# Mutating an antibody Fv against a Paenibacillus mRNA interferase

The surface this antibody Fv covers on the Paenibacillus mRNA interferase has two parts. A short helix runs into a loop bearing a phenylalanine, and nearby strands present a mix of charged and hydrophobic side chains.

Target sequence: MSLVMERRGAEAKTIKRMEVWEVDLPAGDGSVQGGHRPCVVISNDMGNKYSPVVIVVPLTSSKLKKRMPTHVFVDANECGVFNDSTALCEQVLTVKKERLQYKIFEMPKNYIGKIRNAINISLSL

Starting Fv: VH: QITLKESGPTLVKPTQTLTLTCTFSGFSLSEEDYRDSWIRQPPGKALEWLALILSNDNKMNNPSLKSRLTVTKDTSKNQVVLTMTNMDPVDTATYYCARPDKNGGFAYWGQGTLVTVSS VL: DIQMTQSPSSLSTSVGDRVTITCRASQGVDDYLAWYQQKPGKAPKLLIYEASNLQSGVASRFSGSGSGTDFTFTISSLQPEDVATYFCQQIHLTPATFGQGTKLEIK

In silico complex, binder last:
């Protein structure tokens, strides 16, 4: 019944931009996010299909005392999930595909612009 | 200040449809974001989450019961309604409505209603 | 589904003792874990949310810790009114599964 933990899609894993996956990140250091946590895939779908790596941004449940322009609020109601979260677009990470454990949800299209703007701010683009 | 109260039948025959209503006080379903759940507990057994309805009408049902469950809301009556089809004696349980806090965890519970399914 | 396994299933100890209950998730749930107290015939009462945050109005002798897959609930000094069943719940993914519970009794 519950062998879902074995990621039966390991060889058939399809990863798309704006999908949120549980990712096994290295241990955190201070404000740097680590451990198993949700991350949104921000890399384009050509890279997502053919590259051994993807580019992600972590989500945190921690309440932030002061929001930065690089933070994107992720509304649980809009996304159809239990928990509000914040995407930390200043913490852009490259991870191997095998670190993506399972898909949690896909962010609605209205988040594409928000994530892009926050990344642009973070990288002065 | 927020209170929840379950109402509906306490005895249902096998194959019948159960309808339970959760009525809220101290909070309006026509207002801000909310998340409302149904949870059941068979006598002497673990709690089982059944369903969640969100303020934007997004719904999540327990996959093991998905085809049997319908959750709806009536904002004019401040109510959330659970409908569960094809009841069976194994569905005998205390049914709770519960509301998660925005910080996580179900902080608000009704007192529960025992529903017995038997001939 | 994410399975939540509690240990021990039951515990009998003395007033004033430190009580420790563990909860293990079959996969990572970050800090999206809650602890509840339930007395017979009553609805559950939320004690701890987000793994370690004490719910408003809950006694400070209750605490929680952990993240990922391994979580601990502690009563620093057991009181007579703490006799109840305690259980964890993950709210990371649907279905929001509960642990089977730990029945706490006083010797």
């Amino acid at each position: 019944m519950s062998l879902v933990m074995e990621r039966r899609g390991a060889e058939a894993k399809t990863i798309k931009r704006m999908e949120v996956w549980e990712v096994d990140l290295p241990a955190g250091d201070g404000s740097v996010q680590g451990g198993h946590r949700p991350c949104v895939v921000i890399s384009n779908d050509m890279g997502n299909k053919y590259s051994p790596v993807v580019i992600v941004v972590p989500l945190t449940s921690s309440k932030l005392k002061k929001r930065m322009p690089t933070h994107v609020f992720v509304d649980a109601n809009e996304c159809g999930v239990f928990n509000d979260s914040t995407a930390l677009c200043e913490q852009v990470l490259t991870v191997k595909k095998e670190r993506l454990q399972y898909k949690i949800f896909e962010m609605p299209k209205n988040y594409i612009g928000k994530i892009r703007n926050a990344i642009n701010i973070s990288l002065s683009l | 200040q927020i209170t929840l109260k379950e109402s509906g039948p306490t005895l249902v025959k096998p194959t019948q449809t159960l309808t339970l209503t959760c009525t809220f006080s101290g909070f309006s379903l026509s207002e801000e974001d909310y998340r409302d759940s149904w949870i059941r507990q068979p006598p002497g057994k673990a709690l089982e989450w059944l369903a969640l309805i969100l303020s934007n009408d997004n719904k999540m049902n327990n996959p093991s019961l998905k085809s049997r469950l319908t959750v709806t809301k009536d904002t004019s009556k401040n109510q959330v309604v659970l409908t569960m089809t094809n009841m069976d004696p194994v569905d005998t349980a205390t049914y709770y409505c519960a509301r998660p806090d925005k910080n996580g965890g179900f902080a608000y519970w009704g007192q529960g209603t025992l529903v017995t399914v038997s001939s | 589904d994410i399975q939540m396994t509690q240990s021990p299933s039951s515990l009998s100890t003395s007033v004033g003792d430190r009580v420790t209950i563990t909860c293990r998730a079959s996969q990572g749930v970050d800090d999206y874990l809650a602890w509840y107290q339930q007395k017979p015939g009553k609805a559950p009462k939320l004690l701890i949310y987000e793994a370690s945050n004490l719910q408003s109005g809950v006694a400070s002798r209750f605490s929680g810790s952990g993240s990922g897959t391994d979580f601990t609930f502690t009563i620093s000094s057991l009181q007579p009114e703490d006799v109840a069943t305690y259980f964890c719940q993950q709210i990371h993914l649907t279905p929001a599964t509960f642990g089977q519970g730990t029945k706490l009794e006083i010797k």

Every structure and outcome here is computed by structure prediction, and no binding has been measured. Antibody residues are labelled heavy or light and numbered sequentially along each chain.

At the start, target Phe82 is surrounded by heavy Trp49 and Leu52 and light Thr94 and Ala96, while heavy Arg35 hydrogen-bonds to its backbone. CDR-H2 gathers around target Asn77, and the light chain reaches across to target Glu22, Tyr102 and Ile104. Each round mutates the current lead, meaning the best design so far, and is compared with it.

## Round 1: light His92→Tyr

Light His92→Tyr scores below the starting design. The CDR-L3 histidine hydrogen-bonds to target Glu22, whereas the tyrosine variant cannot be placed reliably on the target. The longer ring may fit poorly here, though without trustworthy new contacts that is only an inference.

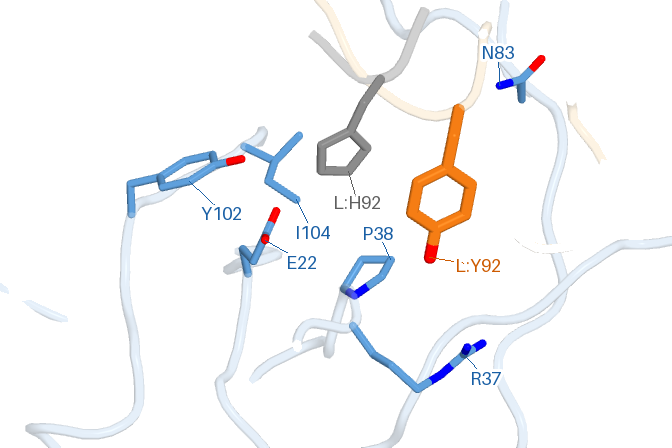
Light His92→Tyr near target Glu22, Tyr102 and Ile104, with the old side chain gray, the new one orange and target residues blue. Here and below, any dashes link polar atoms that lie close in one sampled model; the text goes by what most predictions agree on, which may be fewer bonds.

## Round 2: heavy Asp33→Tyr

Heavy Asp33→Tyr is expected to hurt. This CDR-H1 aspartate only grazes target Asn77, yet with tyrosine the docking becomes uncertain. So faint an original contact does not explain the loss.

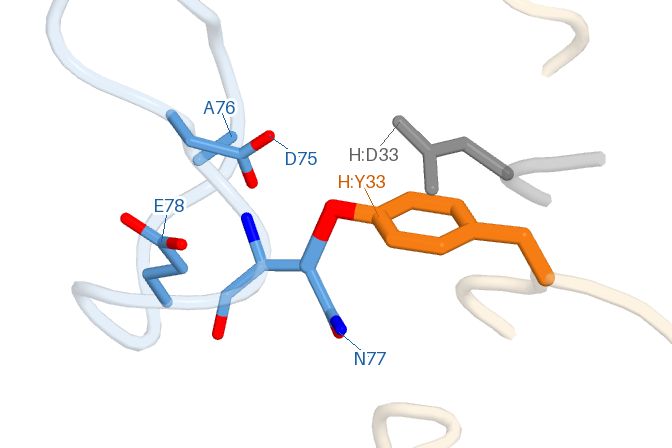
Heavy Asp33→Tyr beside target Asp75, Ala76, Asn77 and Glu78.

## Round 3: heavy Arg35→Ser

With heavy Arg35→Ser, the modelled interaction gets much weaker. Arginine reaches from CDR-H1 to the backbone of target Phe82, and the variant has no dependable binding geometry. Serine can also donate a hydrogen bond, but is probably too short to span this gap.

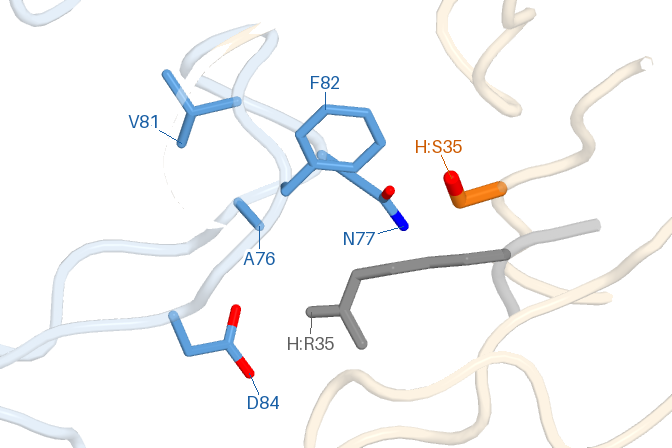
Heavy Arg35→Ser with target Ala76, Phe82 and Asp84.

## Round 4: light Leu93→Phe

Light Leu93→Phe is computed to be unfavorable. The CDR-L3 leucine rests against target Tyr102 and Ile104, while the phenylalanine variant yields no convincing complex. Both side chains are hydrophobic, which suggests that shape matters on this patch and a rigid ring suits it less well.

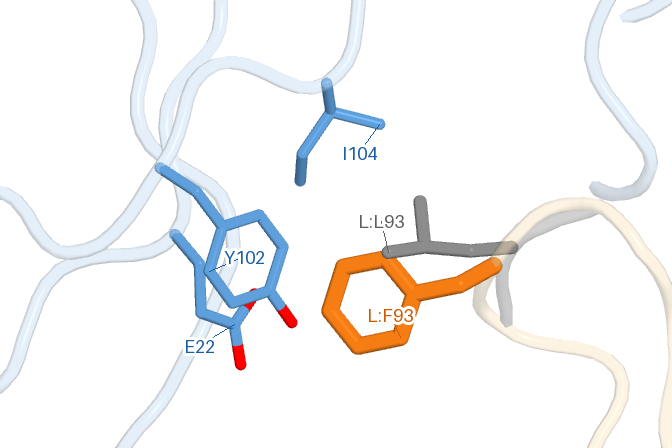
Light Leu93→Phe, overlaid on the earlier design's pose, near target Glu22, Tyr102 and Ile104.

## Round 5: heavy Asn58→Gly and light Asp30→Tyr

Together, heavy Asn58→Gly and light Asp30→Tyr score below the current lead. The CDR-H2 asparagine hydrogen-bonds to the backbone of target Asn77, and the CDR-L1 aspartate brushes target His36, Arg37 and Pro38. Glycine removes an amide, while tyrosine removes a negative charge near an arginine. Either could be responsible, and the variant's placement is too uncertain to show new contacts.

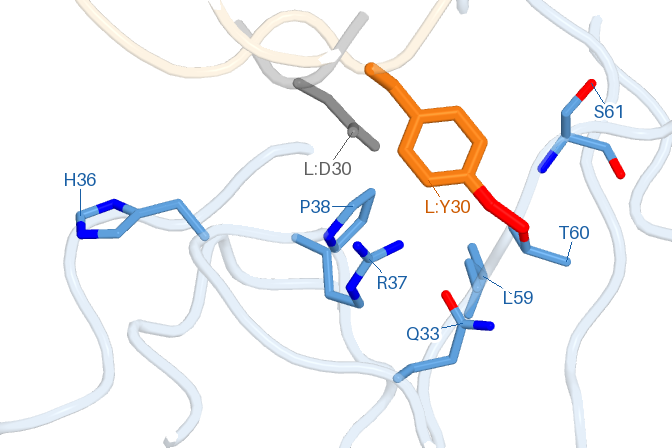
Light Asp30→Tyr near target His36, Arg37 and Pro38.

## Round 6: heavy Leu52→Tyr and heavy Ser55→Asp

The modelled interaction weakens with heavy Leu52→Tyr and Ser55→Asp, both in CDR-H2. The leucine lies against target Phe82 and the serine hydrogen-bonds to target Asn77, but no reliable arrangement emerges for their replacements. Tyrosine might crowd the ring, or aspartate might substitute poorly for a hydroxyl, and this round cannot separate the two.

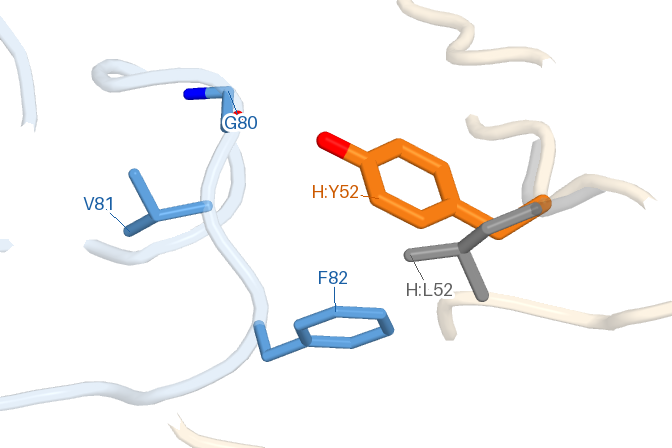
Heavy Leu52→Tyr, superimposed on the earlier design's pose, beside target Gly80, Val81 and Phe82.

## Round 7: heavy Asn58→Asp and light Ile91→Tyr

Pairing heavy Asn58→Asp with light Ile91→Tyr is expected to hurt badly. In the current lead, the asparagine bonds to the backbone of target Asn77, and the CDR-L3 isoleucine bonds through its own backbone to target Asn83. The variant has no well-defined docking. Aspartate lacks the amide's hydrogen-bond donor and tyrosine adds bulk beside the target loop, so either or both may contribute.

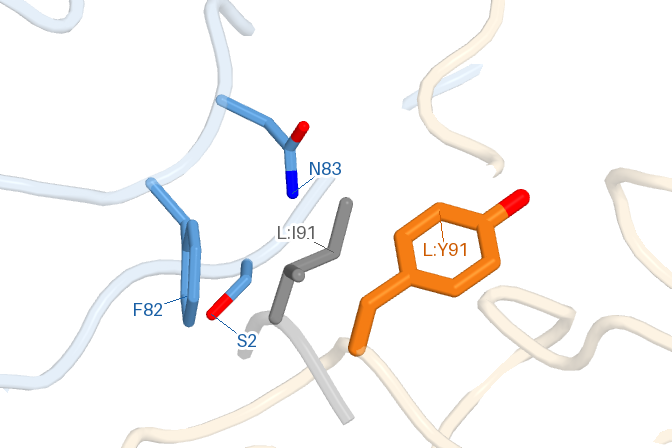
Light Ile91→Tyr with target Phe82 and Asn83.

## Round 8: heavy Arg35→Tyr

Heavy Arg35→Tyr scores far below the current lead. The side chain that bonds to the target Phe82 backbone is gone again, and again the predicted complex is unreliable. Since both a small and a large replacement do poorly, arginine's combination of reach, charge and hydrogen-bond donors probably matters more than volume.

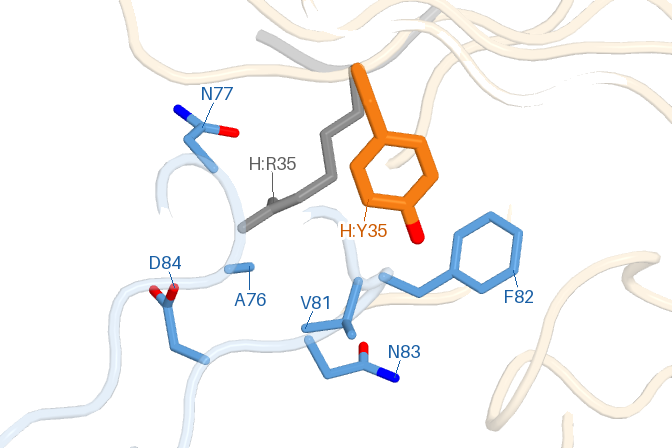
Heavy Arg35→Tyr among target Asn77, Val81, Phe82 and Asp84.

## Round 9: light Thr94→Tyr

For light Thr94→Tyr, the computed effect is unfavorable, so the starting design remains the current lead. The CDR-L3 threonine touches target Phe82, whereas tyrosine's position cannot be established. Two aromatic rings can stack well, but this already enclosed spot may lack the room.

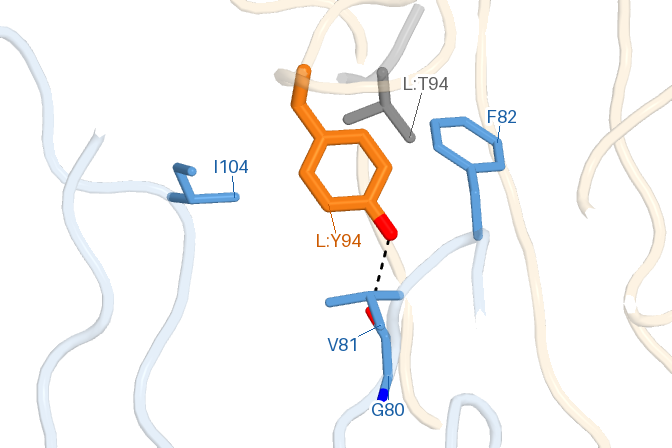
Light Thr94→Tyr near target Val81, Phe82 and Ile104.

## Round 10: light Gln27→His

Light Gln27→His makes the modelled interaction stronger and is carried forward. The CDR-L1 glutamine lies against target Tyr102, which histidine only skims, so the local contact does not explain the gain. Elsewhere, heavy Arg35 adds a hydrogen bond to the target Val81 backbone and heavy Asn58 meets target Gly80, perhaps reflecting a small shift of the whole Fv.

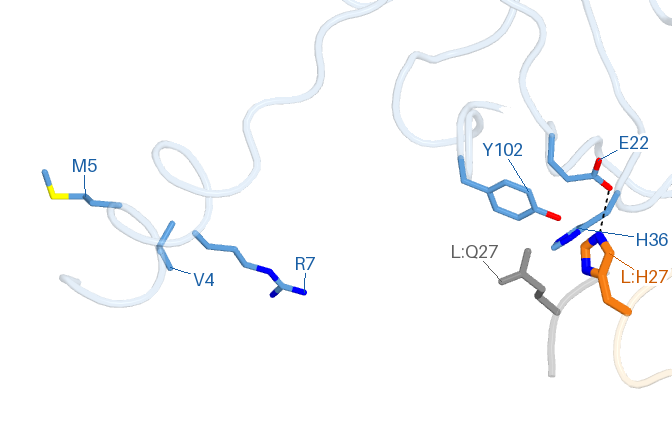
Light Gln27→His with target Tyr102, Glu22 and His36.

## Round 11: light His92→Glu

Light His92→Glu scores about level with the current lead and is not kept. In this background, histidine makes only glancing contact with target Glu22, Pro38, Phe82 and Asn83. Glutamate hydrogen-bonds to target Tyr102 and leans on Ile104, but brings its negative charge close to target Glu22.

Contacts also form between heavy Arg35 and target Ala76, heavy Phe106 and target Phe82, and light Ile2 and target Tyr102. Meanwhile, heavy Arg35 loses hydrogen bonds to target Asn77 and Val81, and heavy Asn58 leaves target Gly80. The gains and losses plausibly cancel.

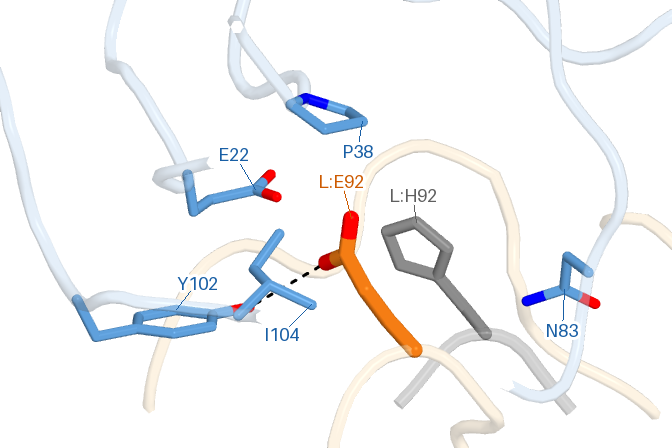
Light His92→Glu beside target Glu22, Tyr102 and Ile104.

## Round 12: heavy Asn56→Lys and heavy Pro100→Ile

With heavy Asn56→Lys and Pro100→Ile, the modelled interaction gets much stronger, and both join the current lead. In CDR-H2, lysine trades asparagine's hydrogen bond to the target Asn77 backbone for packing against target Asn77 and Glu78. In CDR-H3, proline has no consistent target contact, whereas isoleucine reaches target Phe82.

Heavy Arg35 exchanges its hydrogen bonds to target Asn77 and Val81 for contact with Ala76 and a salt bridge to Asp84. Heavy Met60 loses touch with target Gly80, and heavy Asp33 ends up near the like-charged target Asp75. Fuller burial of the phenylalanine, a positive charge near target Glu78 and the new salt bridge could all help, but neither mutation can be credited alone.

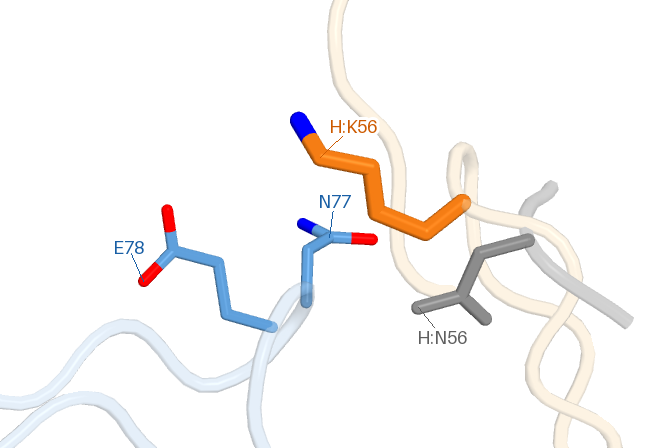
Heavy Asn56→Lys next to target Asn77 and Glu78.

## Round 13: light Ala96→Phe

Light Ala96→Phe is computed to be strongly unfavorable. The small CDR-L3 alanine sits directly against target Phe82, and with phenylalanine the model settles on no credible complex. The added ring likely competes for the space that the target's own ring needs.

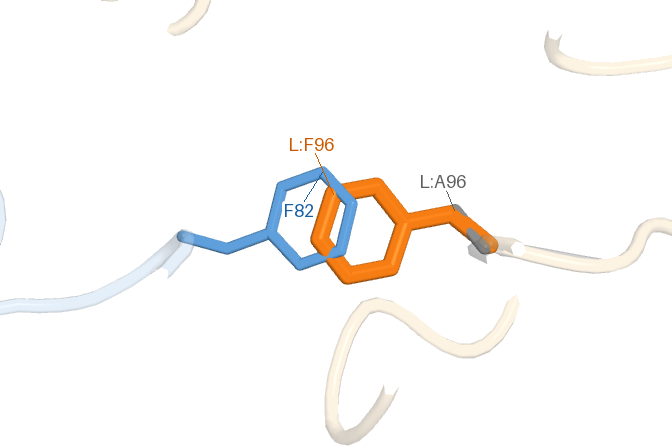
Light Ala96→Phe, laid onto the earlier design's pose, with target Phe82.

## Round 14: light Tyr32→Glu

Light Tyr32→Glu scores below the current lead. The CDR-L1 tyrosine covers target Ser61 and Asn83. Glutamate hydrogen-bonds to that asparagine instead, but light Ile91 loses its backbone bond to the same residue. Although light His92 gains contact with target Pro38, the ring's broad packing and the backbone bond appear to be worth more.

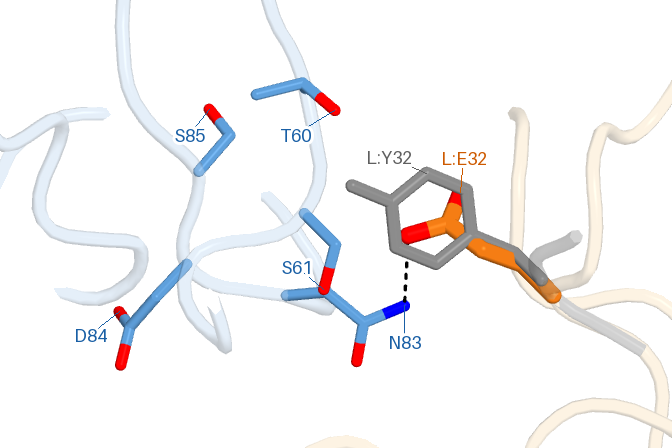
Light Tyr32→Glu near target Ser61, Asn83 and Asp84.

## Round 15: light Ile91→Leu

Light Ile91→Leu leaves the modelled interaction essentially unchanged, and isoleucine stays. Both isomers touch target Phe82 and make the backbone hydrogen bond to target Asn83. That bond uses no side-chain atoms, which may explain why a similarly sized aliphatic residue is tolerated.

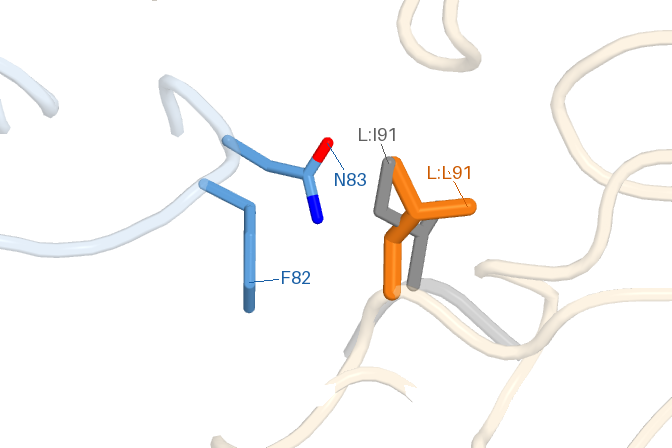
Light Ile91→Leu beside target Phe82 and Asn83.

## Round 16: light His92→Glu

Light His92→Glu, now made alongside heavy Lys56 and Ile100, is expected to help and is carried forward. Histidine's hydrogen bond to target Glu22 gives way to the contacts seen in round 11: a hydrogen bond to target Tyr102, packing against Ile104, and a like charge near Glu22.

Light Ile2 again meets target Tyr102, but this time heavy Arg35 gives up nothing. Light Asp30 also gains a salt bridge to target Arg37 and swaps its charge conflict with target Glu22 for a hydrogen bond from its own backbone. These surrounding differences may be why one mutation is neutral in one background and favorable in another.

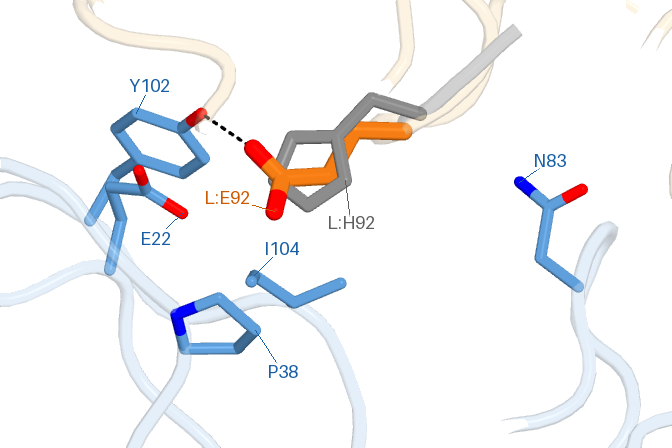
Light His92→Glu with target Glu22, Pro38, Tyr102 and Ile104.

## Round 17: heavy Gly105→Thr

Heavy Gly105→Thr scores far below the current lead. Neither residue at this CDR-H3 position contacts the target consistently. Heavy Arg35 gains contact with target Asn77, but heavy Leu52 leaves target Val81 and heavy Ser55 loses its backbone bond to target Asn77. The effect seems indirect, possibly because glycine permits a loop shape that branched threonine resists.

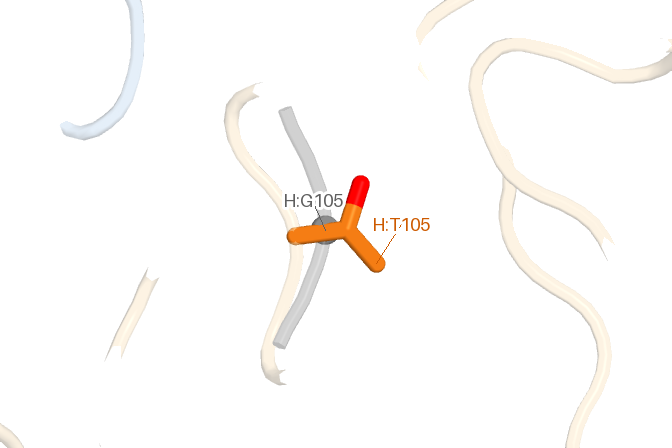
Heavy Gly105→Thr, with no target residue near enough to be drawn.

## The final design and what this target wants

The best design comes from round 16 and scores far above the start, with a confidently predicted interface. It carries heavy Asn56→Lys and Pro100→Ile, plus light Gln27→His and His92→Glu.

Final Fv: VH: QITLKESGPTLVKPTQTLTLTCTFSGFSLSEEDYRDSWIRQPPGKALEWLALILSKDNKMNNPSLKSRLTVTKDTSKNQVVLTMTNMDPVDTATYYCARIDKNGGFAYWGQGTLVTVSS VL: DIQMTQSPSSLSTSVGDRVTITCRASHGVDDYLAWYQQKPGKAPKLLIYEASNLQSGVASRFSGSGSGTDFTFTISSLQPEDVATYFCQQIELTPATFGQGTKLEIK

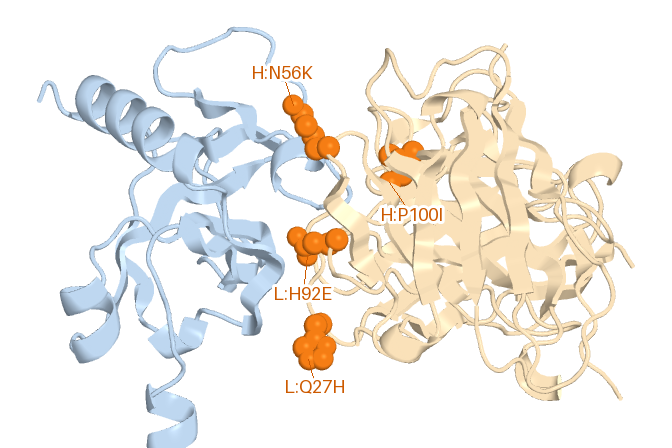
The whole final complex, with the target pale blue, the binder pale orange and side chains that differ from the start as orange spheres.

The predictions favor a snug, mostly hydrophobic pocket around target Phe82, lined by heavy Trp49, Leu52 and Ile100, isoleucine or leucine at light 91, and the compact light Thr94 and Ala96. They strongly favor arginine at heavy 35, which reaches that phenylalanine's backbone and target Asp84. Around target Asn77, the preferred design keeps the hydrogen-bonding heavy Ser55 and Asn58 and adds heavy Lys56, which is supported only in combination with heavy Ile100.

On the light-chain side, the predictions favor His27, Leu93 and, depending on background, Glu92 against the target's Tyr102 and Ile104 patch. Light Tyr32 supplies a ring over target Ser61 and Asn83, and light Asp30 an acid for target Arg37.

They disfavor extra aromatic bulk, since every variant introducing tyrosine or phenylalanine scores lower, though some also carry a second mutation. They also argue for keeping glycine at heavy 105, even though it makes no steady contact with the target.